Student: What is the target?

Tutor: It is GX846_02815, a bacterial protein of the UPF0235 family, or possibly one domain of it. The site lies along an edge strand near its C-terminus, a neighbouring strand and the end of a helix.

Student: Here is the target sequence: MKKRVPDSTFTDIDARIIPKSSRNEITALEQGIVKIRVTAPPVDGLANRAVIELISKKFKIPKKNIEIISGDKSKNKRIRVHGISCLDF

And here is the starting binder, a nanobody: QVQLVETGGGLVQAGGSLRLSCATSGFITNGDIVGWYRQAPGKERELVASIFGKRMILYADSVKGRFTISRDNAKNTISLEMNSLKPDDTAVYYCNIDRNTDDDDDNWGQGTQVTVSS

How do we judge changes to it?

Tutor: Each step alters the working design, the best so far, and is compared with it. All structures and outcomes are computed, not measured. Residues are numbered sequentially along each chain, without an antibody numbering scheme.

Student: What does I33R do, in CDR1?

Tutor: It is predicted to bind much worse. The binder's Ile33 rests against target Lys58 and Phe59, at the helix end. The variant cannot be placed reliably, so its contacts are unknown, but a long, positive side chain probably suits neither an aromatic ring nor a nearby lysine.

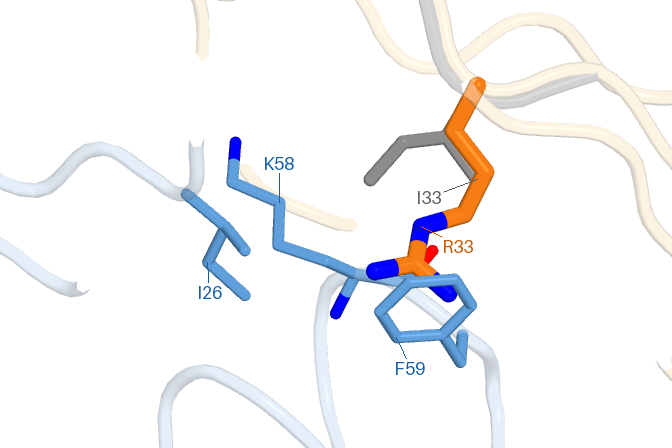
I33R beside target Ile26, Lys58 and Phe59, with the old side chain gray, the new one orange and target residues blue. Each close-up shows one of several predicted models, with close polar atoms joined by dashes; only those that persist from model to model count as bonds in the text.

Student: And F52E in CDR2 with D103E in CDR3?

Tutor: Predicted binding is far worse, with no dependable model of the complex. Binder Phe52 covers target Ile26, Thr27, Ala28 and Phe59, while binder Asp103 only grazes target Lys57. Putting a charge on that largely nonpolar patch is the likelier problem, though the changes are not separated.

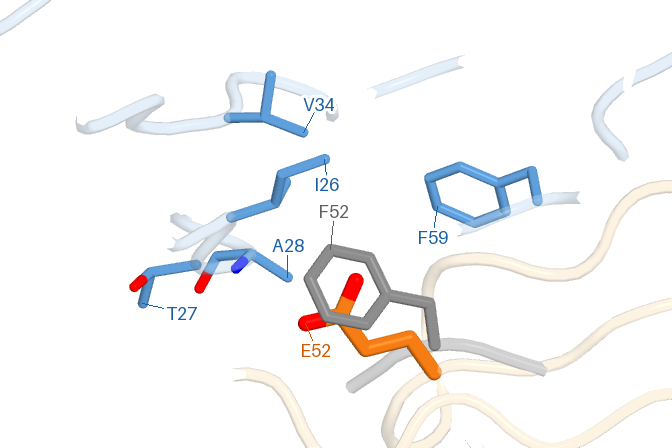
F52E overlaid on the working design's pose, near target Ile26, Ala28 and Phe59.

Student: What about I33V with N96H?

Tutor: This pair is also predicted to bind much worse. Valine shortens the binder's reach toward target Lys58 and Phe59, and histidine adds bulk where Asn96 skims target Lys60. Either could matter, and the pose is too uncertain to tell.

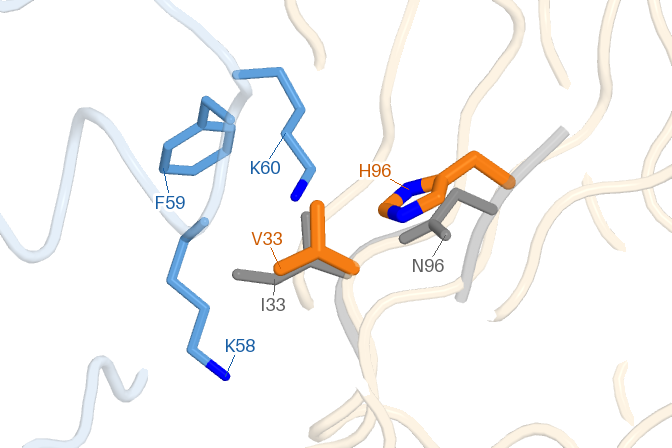
I33V and N96H with target Lys58, Phe59 and Lys60.

Student: How do N30D and D103G fare?

Tutor: Far worse binding is predicted, and no reliable pose emerges. Binder Asn30 has no lasting contact and Asp103 hardly reaches the target, so contacts do not explain this. Glycine might loosen CDR3, but that is a guess.

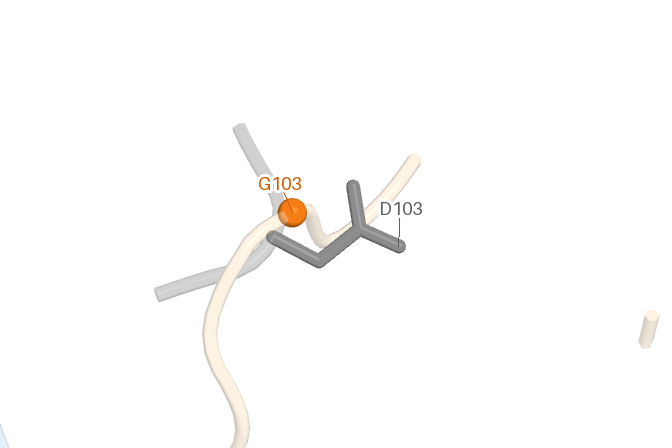
D103G, with no target residue close enough to be drawn.

Student: Suppose we combine I57Y, N100M and D103Y?

Tutor: The combination is predicted to bind worse, with an uncertain placement. Binder Ile57 pairs with target Leu87 through its backbone, which tyrosine could in principle preserve. Binder Asn100 hydrogen-bonds to the backbone of target Ile26, something methionine's side chain is poorly equipped for. Tyr103 adds bulk at the rim. No single change can be blamed.

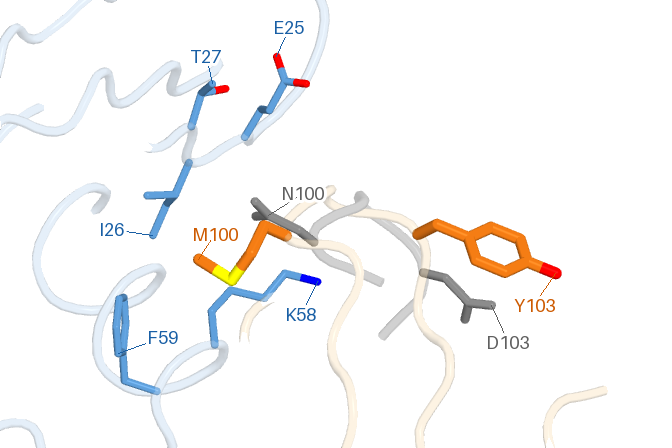
N100M and D103Y with target Glu25, Ile26, Lys58 and Phe59.

Student: What happens with R55Q and N96G?

Tutor: They are predicted to bind much worse. Binder Arg55 lies against target Phe89, and glutamine is shorter and uncharged. Glycine at 96 may destabilize the base of CDR3. Without a trustworthy complex, both explanations remain open.

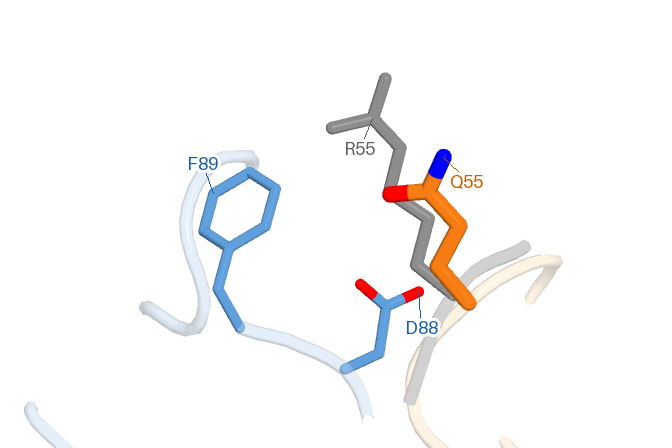
R55Q overlaid on the working design's pose, beside target Asp88 and Phe89.

Student: And N30D, N100G and T101P together?

Tutor: The prediction is far worse binding, and the pose is unresolved. Glycine removes the binder side chain that bonds to target Ile26. Proline constrains the loop where binder Thr101 makes a backbone hydrogen bond to target Lys58. Position 30 has no steady contact to lose.

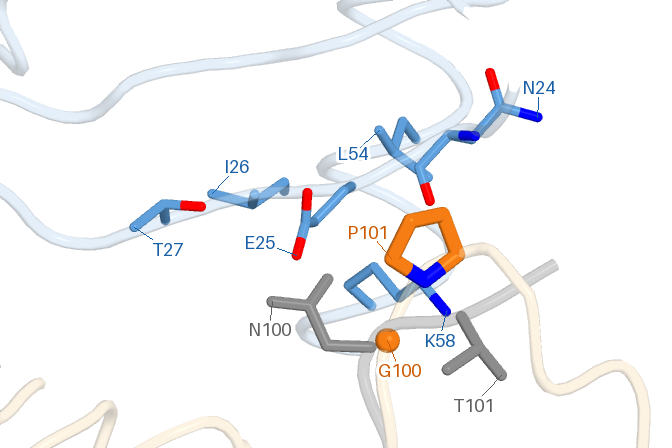
N100G and T101P overlaid on the working design's pose, near target Glu25, Ile26 and Lys58.

Student: What about just N30D and T101P?

Tutor: That variant is predicted to bind about as well as the working design. Binder Pro101 leans on target Arg23, and the backbone of binder Arg99 takes over bonding to target Lys58. Binder Asn100 loses its packing on target Ile26, and binder Asp102 a hydrogen bond to target Asn24. Since only N100G distinguishes the previous step, glycine appears to be the costly change there. We still keep the starting design.

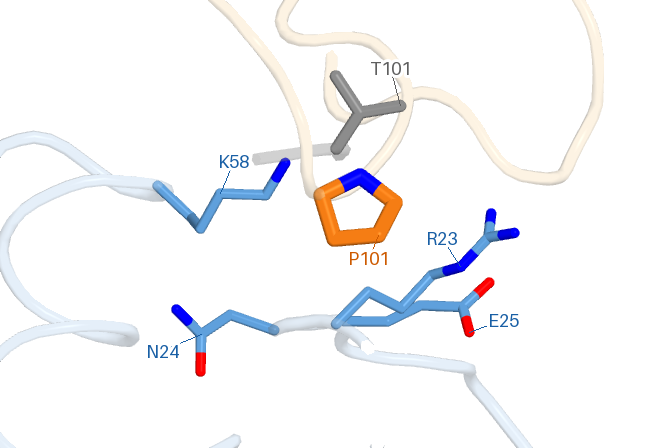
T101P with target Arg23, Asn24, Glu25 and Lys58.

Student: How does I33V do alongside F52Q?

Tutor: It is predicted to bind worse, with no firm placement. Binder Ile33 and Phe52 both touch target Phe59. Shrinking one and making the other polar plausibly weakens the nonpolar cover over that ring.

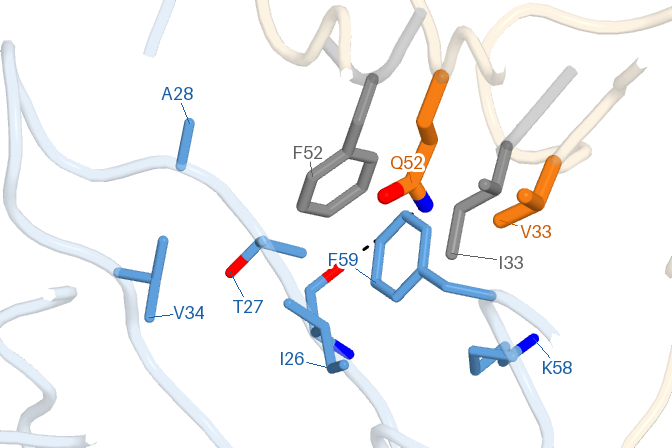
F52Q and I33V with target Ile26, Ala28, Lys58 and Phe59.

Student: What does N100L do alone?

Tutor: Binding is predicted to be worse. Leucine is close to asparagine in size but lacks the amide that can bond to the backbone of target Ile26. The new pose is unreliable, yet this single change suggests that the polar group matters.

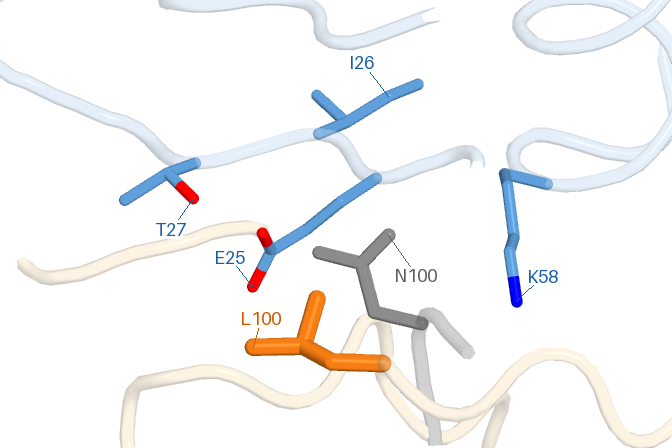
N100L with target Glu25, Ile26, Thr27 and Lys58.

Student: And Y59M with D104E?

Tutor: These are predicted to bind better, and both enter the working design. Like tyrosine, binder Met59 pairs with the backbone of target Ser85 and rests on target Leu87. Binder Ile57 now also nestles against target Leu87 and Phe89, perhaps because flexible methionine leaves it room. Binder Glu104 has no steady contact, where aspartate brushed target Lys57, and binder Asp102 stops packing against target Asn24. The credit belongs to the pair.

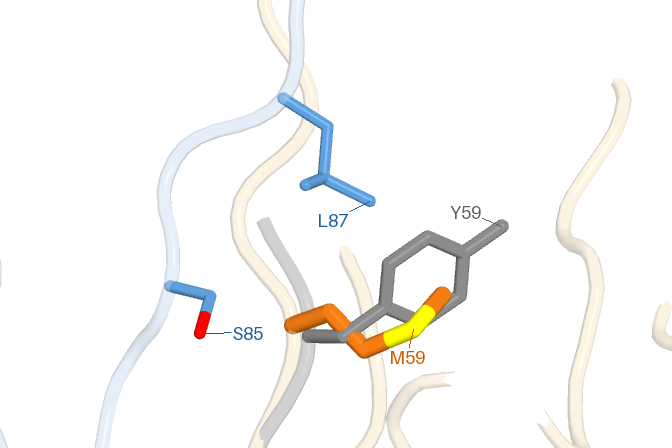
Y59M beside target Ser85 and Leu87.

Student: What follows from G53A, L58Y and D102P?

Tutor: Much worse predicted binding, and no credible pose. Binder Leu58 fits among target Phe59, Ile84 and Cys86, where tyrosine may be too large. Alanine adds a methyl near target Ala28, and proline could disturb the backbone hydrogen bond that binder Asp102 now makes to target Lys58. Any of these could contribute.

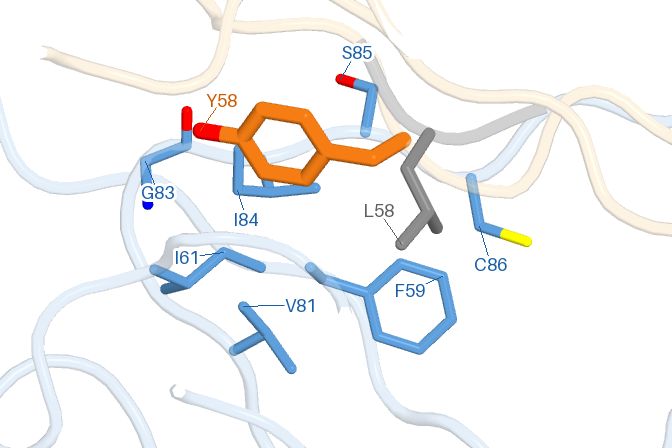
L58Y overlaid on the working design's pose, among target Phe59, Ile61, Ile84 and Cys86.

Student: And L58Q by itself?

Tutor: It is predicted to bind far worse. Glutamine is roughly leucine's size, but would bring an amide into the nonpolar hollow of target Phe59, Ile84 and Cys86. The variant's placement is uncertain, though burying unsatisfied polar atoms is a likely cost.

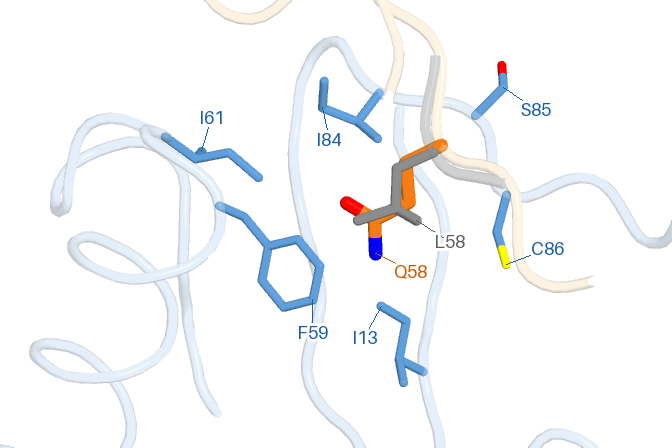
L58Q overlaid on the working design's pose, among target Ile13, Phe59, Ile84 and Cys86.

Student: What does N100Q do?

Tutor: This one is predicted to bind better, and we carry it forward. Binder Gln100 keeps the hydrogen bond to the backbone of target Ile26, and now lies against target Glu25 and Lys58 instead of Ile26. Binder Ser50, Phe52 and Met56 gain contact with target Phe59, Val34 and Ala28, respectively, although binder Asp98 loses its salt bridge to target Lys60. A longer amide seemingly holds the bond while letting CDR2 settle closer.

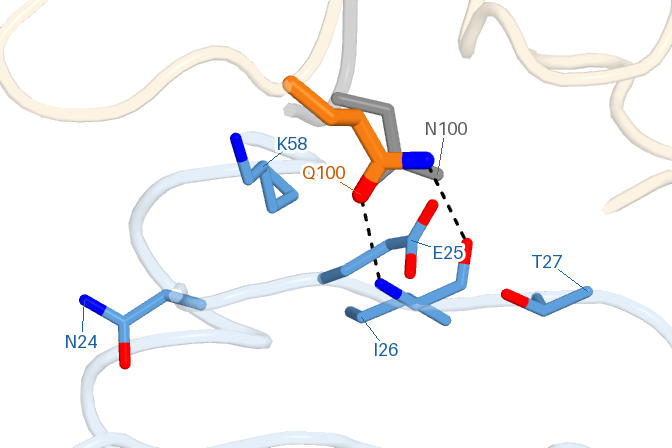
N100Q with target Glu25, Ile26, Thr27 and Lys58.

Student: How about L58Y with D98Y?

Tutor: The pair is predicted to bind much worse and has no dependable pose. Tyrosine at binder position 58 again risks crowding the hollow by target Phe59. Replacing binder Asp98 also removes the charge that pairs with target Lys58, so there are two plausible causes.

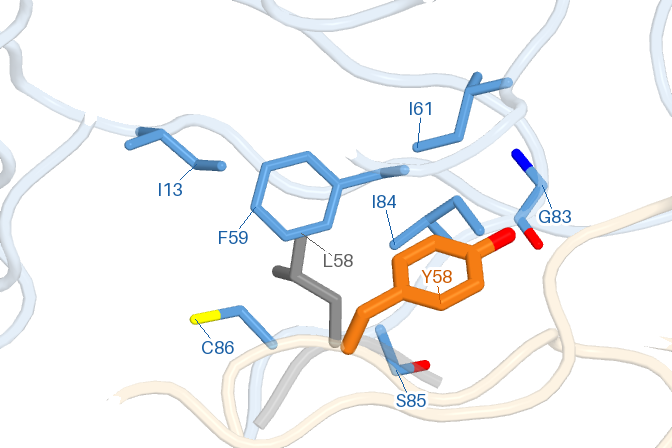
L58Y overlaid on the working design's pose, near target Phe59, Ile61, Ile84 and Cys86.

Student: And I33V, M59Y and Q100F?

Tutor: Predicted binding is far worse, and the new contacts cannot be read reliably. Phenylalanine has no side-chain group to bond with the backbone of target Ile26. Valine trims the binder near target Phe59, and Tyr59 reverses part of an earlier favorable pair. The result fits a need for an amide at 100 without isolating it.

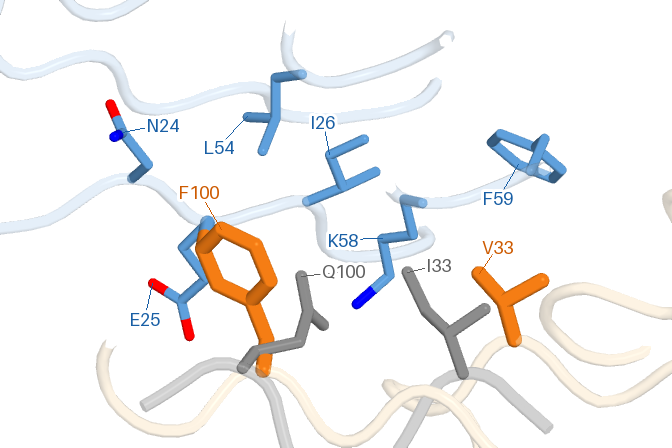
Q100F and I33V with target Glu25, Ile26, Lys58 and Phe59.

Student: What about D32Y, F52V and R55K?

Tutor: Together they are predicted to bind better, and all three join the working design. Binder Val52 keeps target Ala28 and Phe59 but gives up Ile26 and Val34, so an aromatic ring seems dispensable here. Binder Arg55 had by now formed a salt bridge with target Asp88. Lys55 drops that, lies along target Ala28, Leu29 and Glu30, and retains the backbone pairing with target Phe89. Binder position 32 makes no steady contact before or after.

Elsewhere, binder Tyr37 gains a hydrogen bond to the backbone of target Lys58, while binder Ile33 and Asp98 stop packing against that lysine. Binder Arg71 reaches target Phe89, and binder Met56 shifts from target Gly32 to Gln31. We cannot say which change drives the gain.

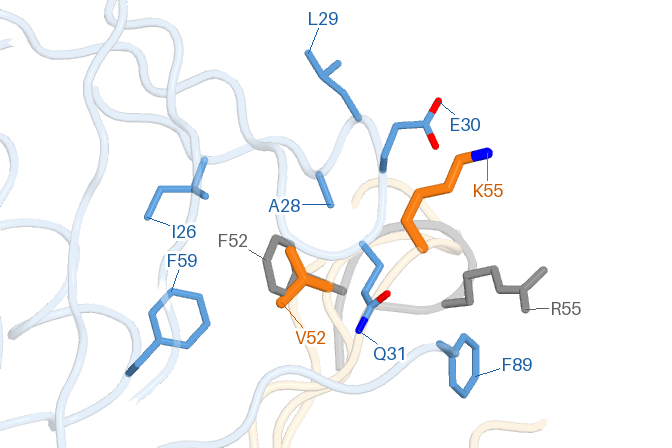
R55K and F52V with target Ala28, Leu29, Glu30, Phe59 and Phe89.

Student: And L58V?

Tutor: It is predicted to bind worse. Binder Val58 still touches target Phe59 and Ile84 but no longer reaches Cys86. Binder Leu47 also loses target Ile61, though binder Asp98 regains packing against target Lys58. Valine appears too short to fill the hollow, so leucine stays.

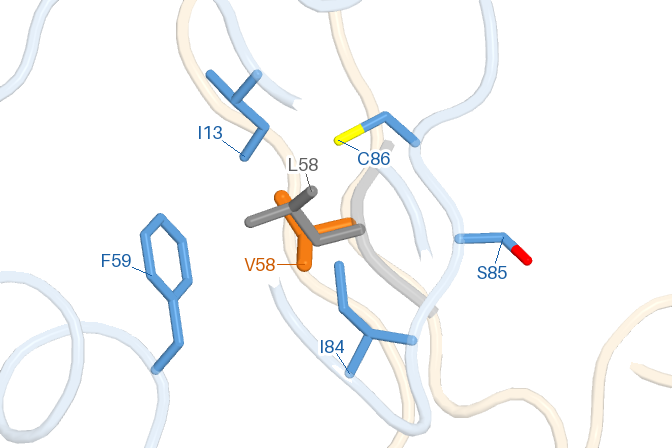
L58V with target Ile13, Phe59, Ile84 and Cys86.

Student: Which design comes out best overall?

Tutor: The one carrying D32Y, F52V, R55K, Y59M, N100Q and D104E. It is predicted to bind far better than the start, and its interface is modelled with confidence.

Its sequence is: QVQLVETGGGLVQAGGSLRLSCATSGFITNGYIVGWYRQAPGKERELVASIVGKKMILMADSVKGRFTISRDNAKNTISLEMNSLKPDDTAVYYCNIDRQTDDEDDNWGQGTQVTVSS

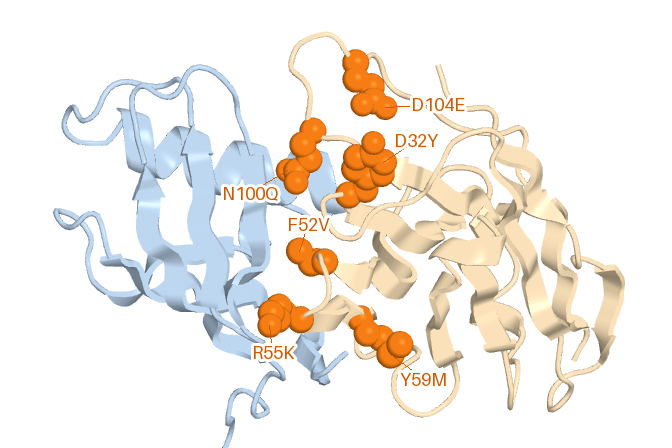
The final complex, with the target pale blue, the binder pale orange and side chains that differ from the start as orange spheres.

Student: So what does this target want from a binder?

Tutor: The predictions favor nonpolar cover around target Phe59, supplied largely by binder Ile33, Tyr37, Leu47, Val52 and Leu58. Leucine suits position 58 best of those tried, with polar glutamine and shorter valine each doing worse alone. Position 52 accepts phenylalanine or valine, while charged or polar replacements appear only in poorer variants.

They also favor backbone pairing along the target's edge. Binder Lys55, Ile57, Met59 and Asp61 bond to target Phe89, Leu87, Ser85 and Gly83, respectively, with the nonpolar side chains at 57 and 59 resting on Leu87. In CDR3, they favor an amide at 100, preferably glutamine, to reach the backbone of target Ile26. Binder Asp98 supplies a negative charge for target Lys58, though its role is never tested alone.

The changes to avoid are arginine at 33, a polar or undersized residue at 58, and leucine or glycine at 100. Valine at 33 and tyrosine at 58 also look unpromising, but that evidence comes only from combined changes.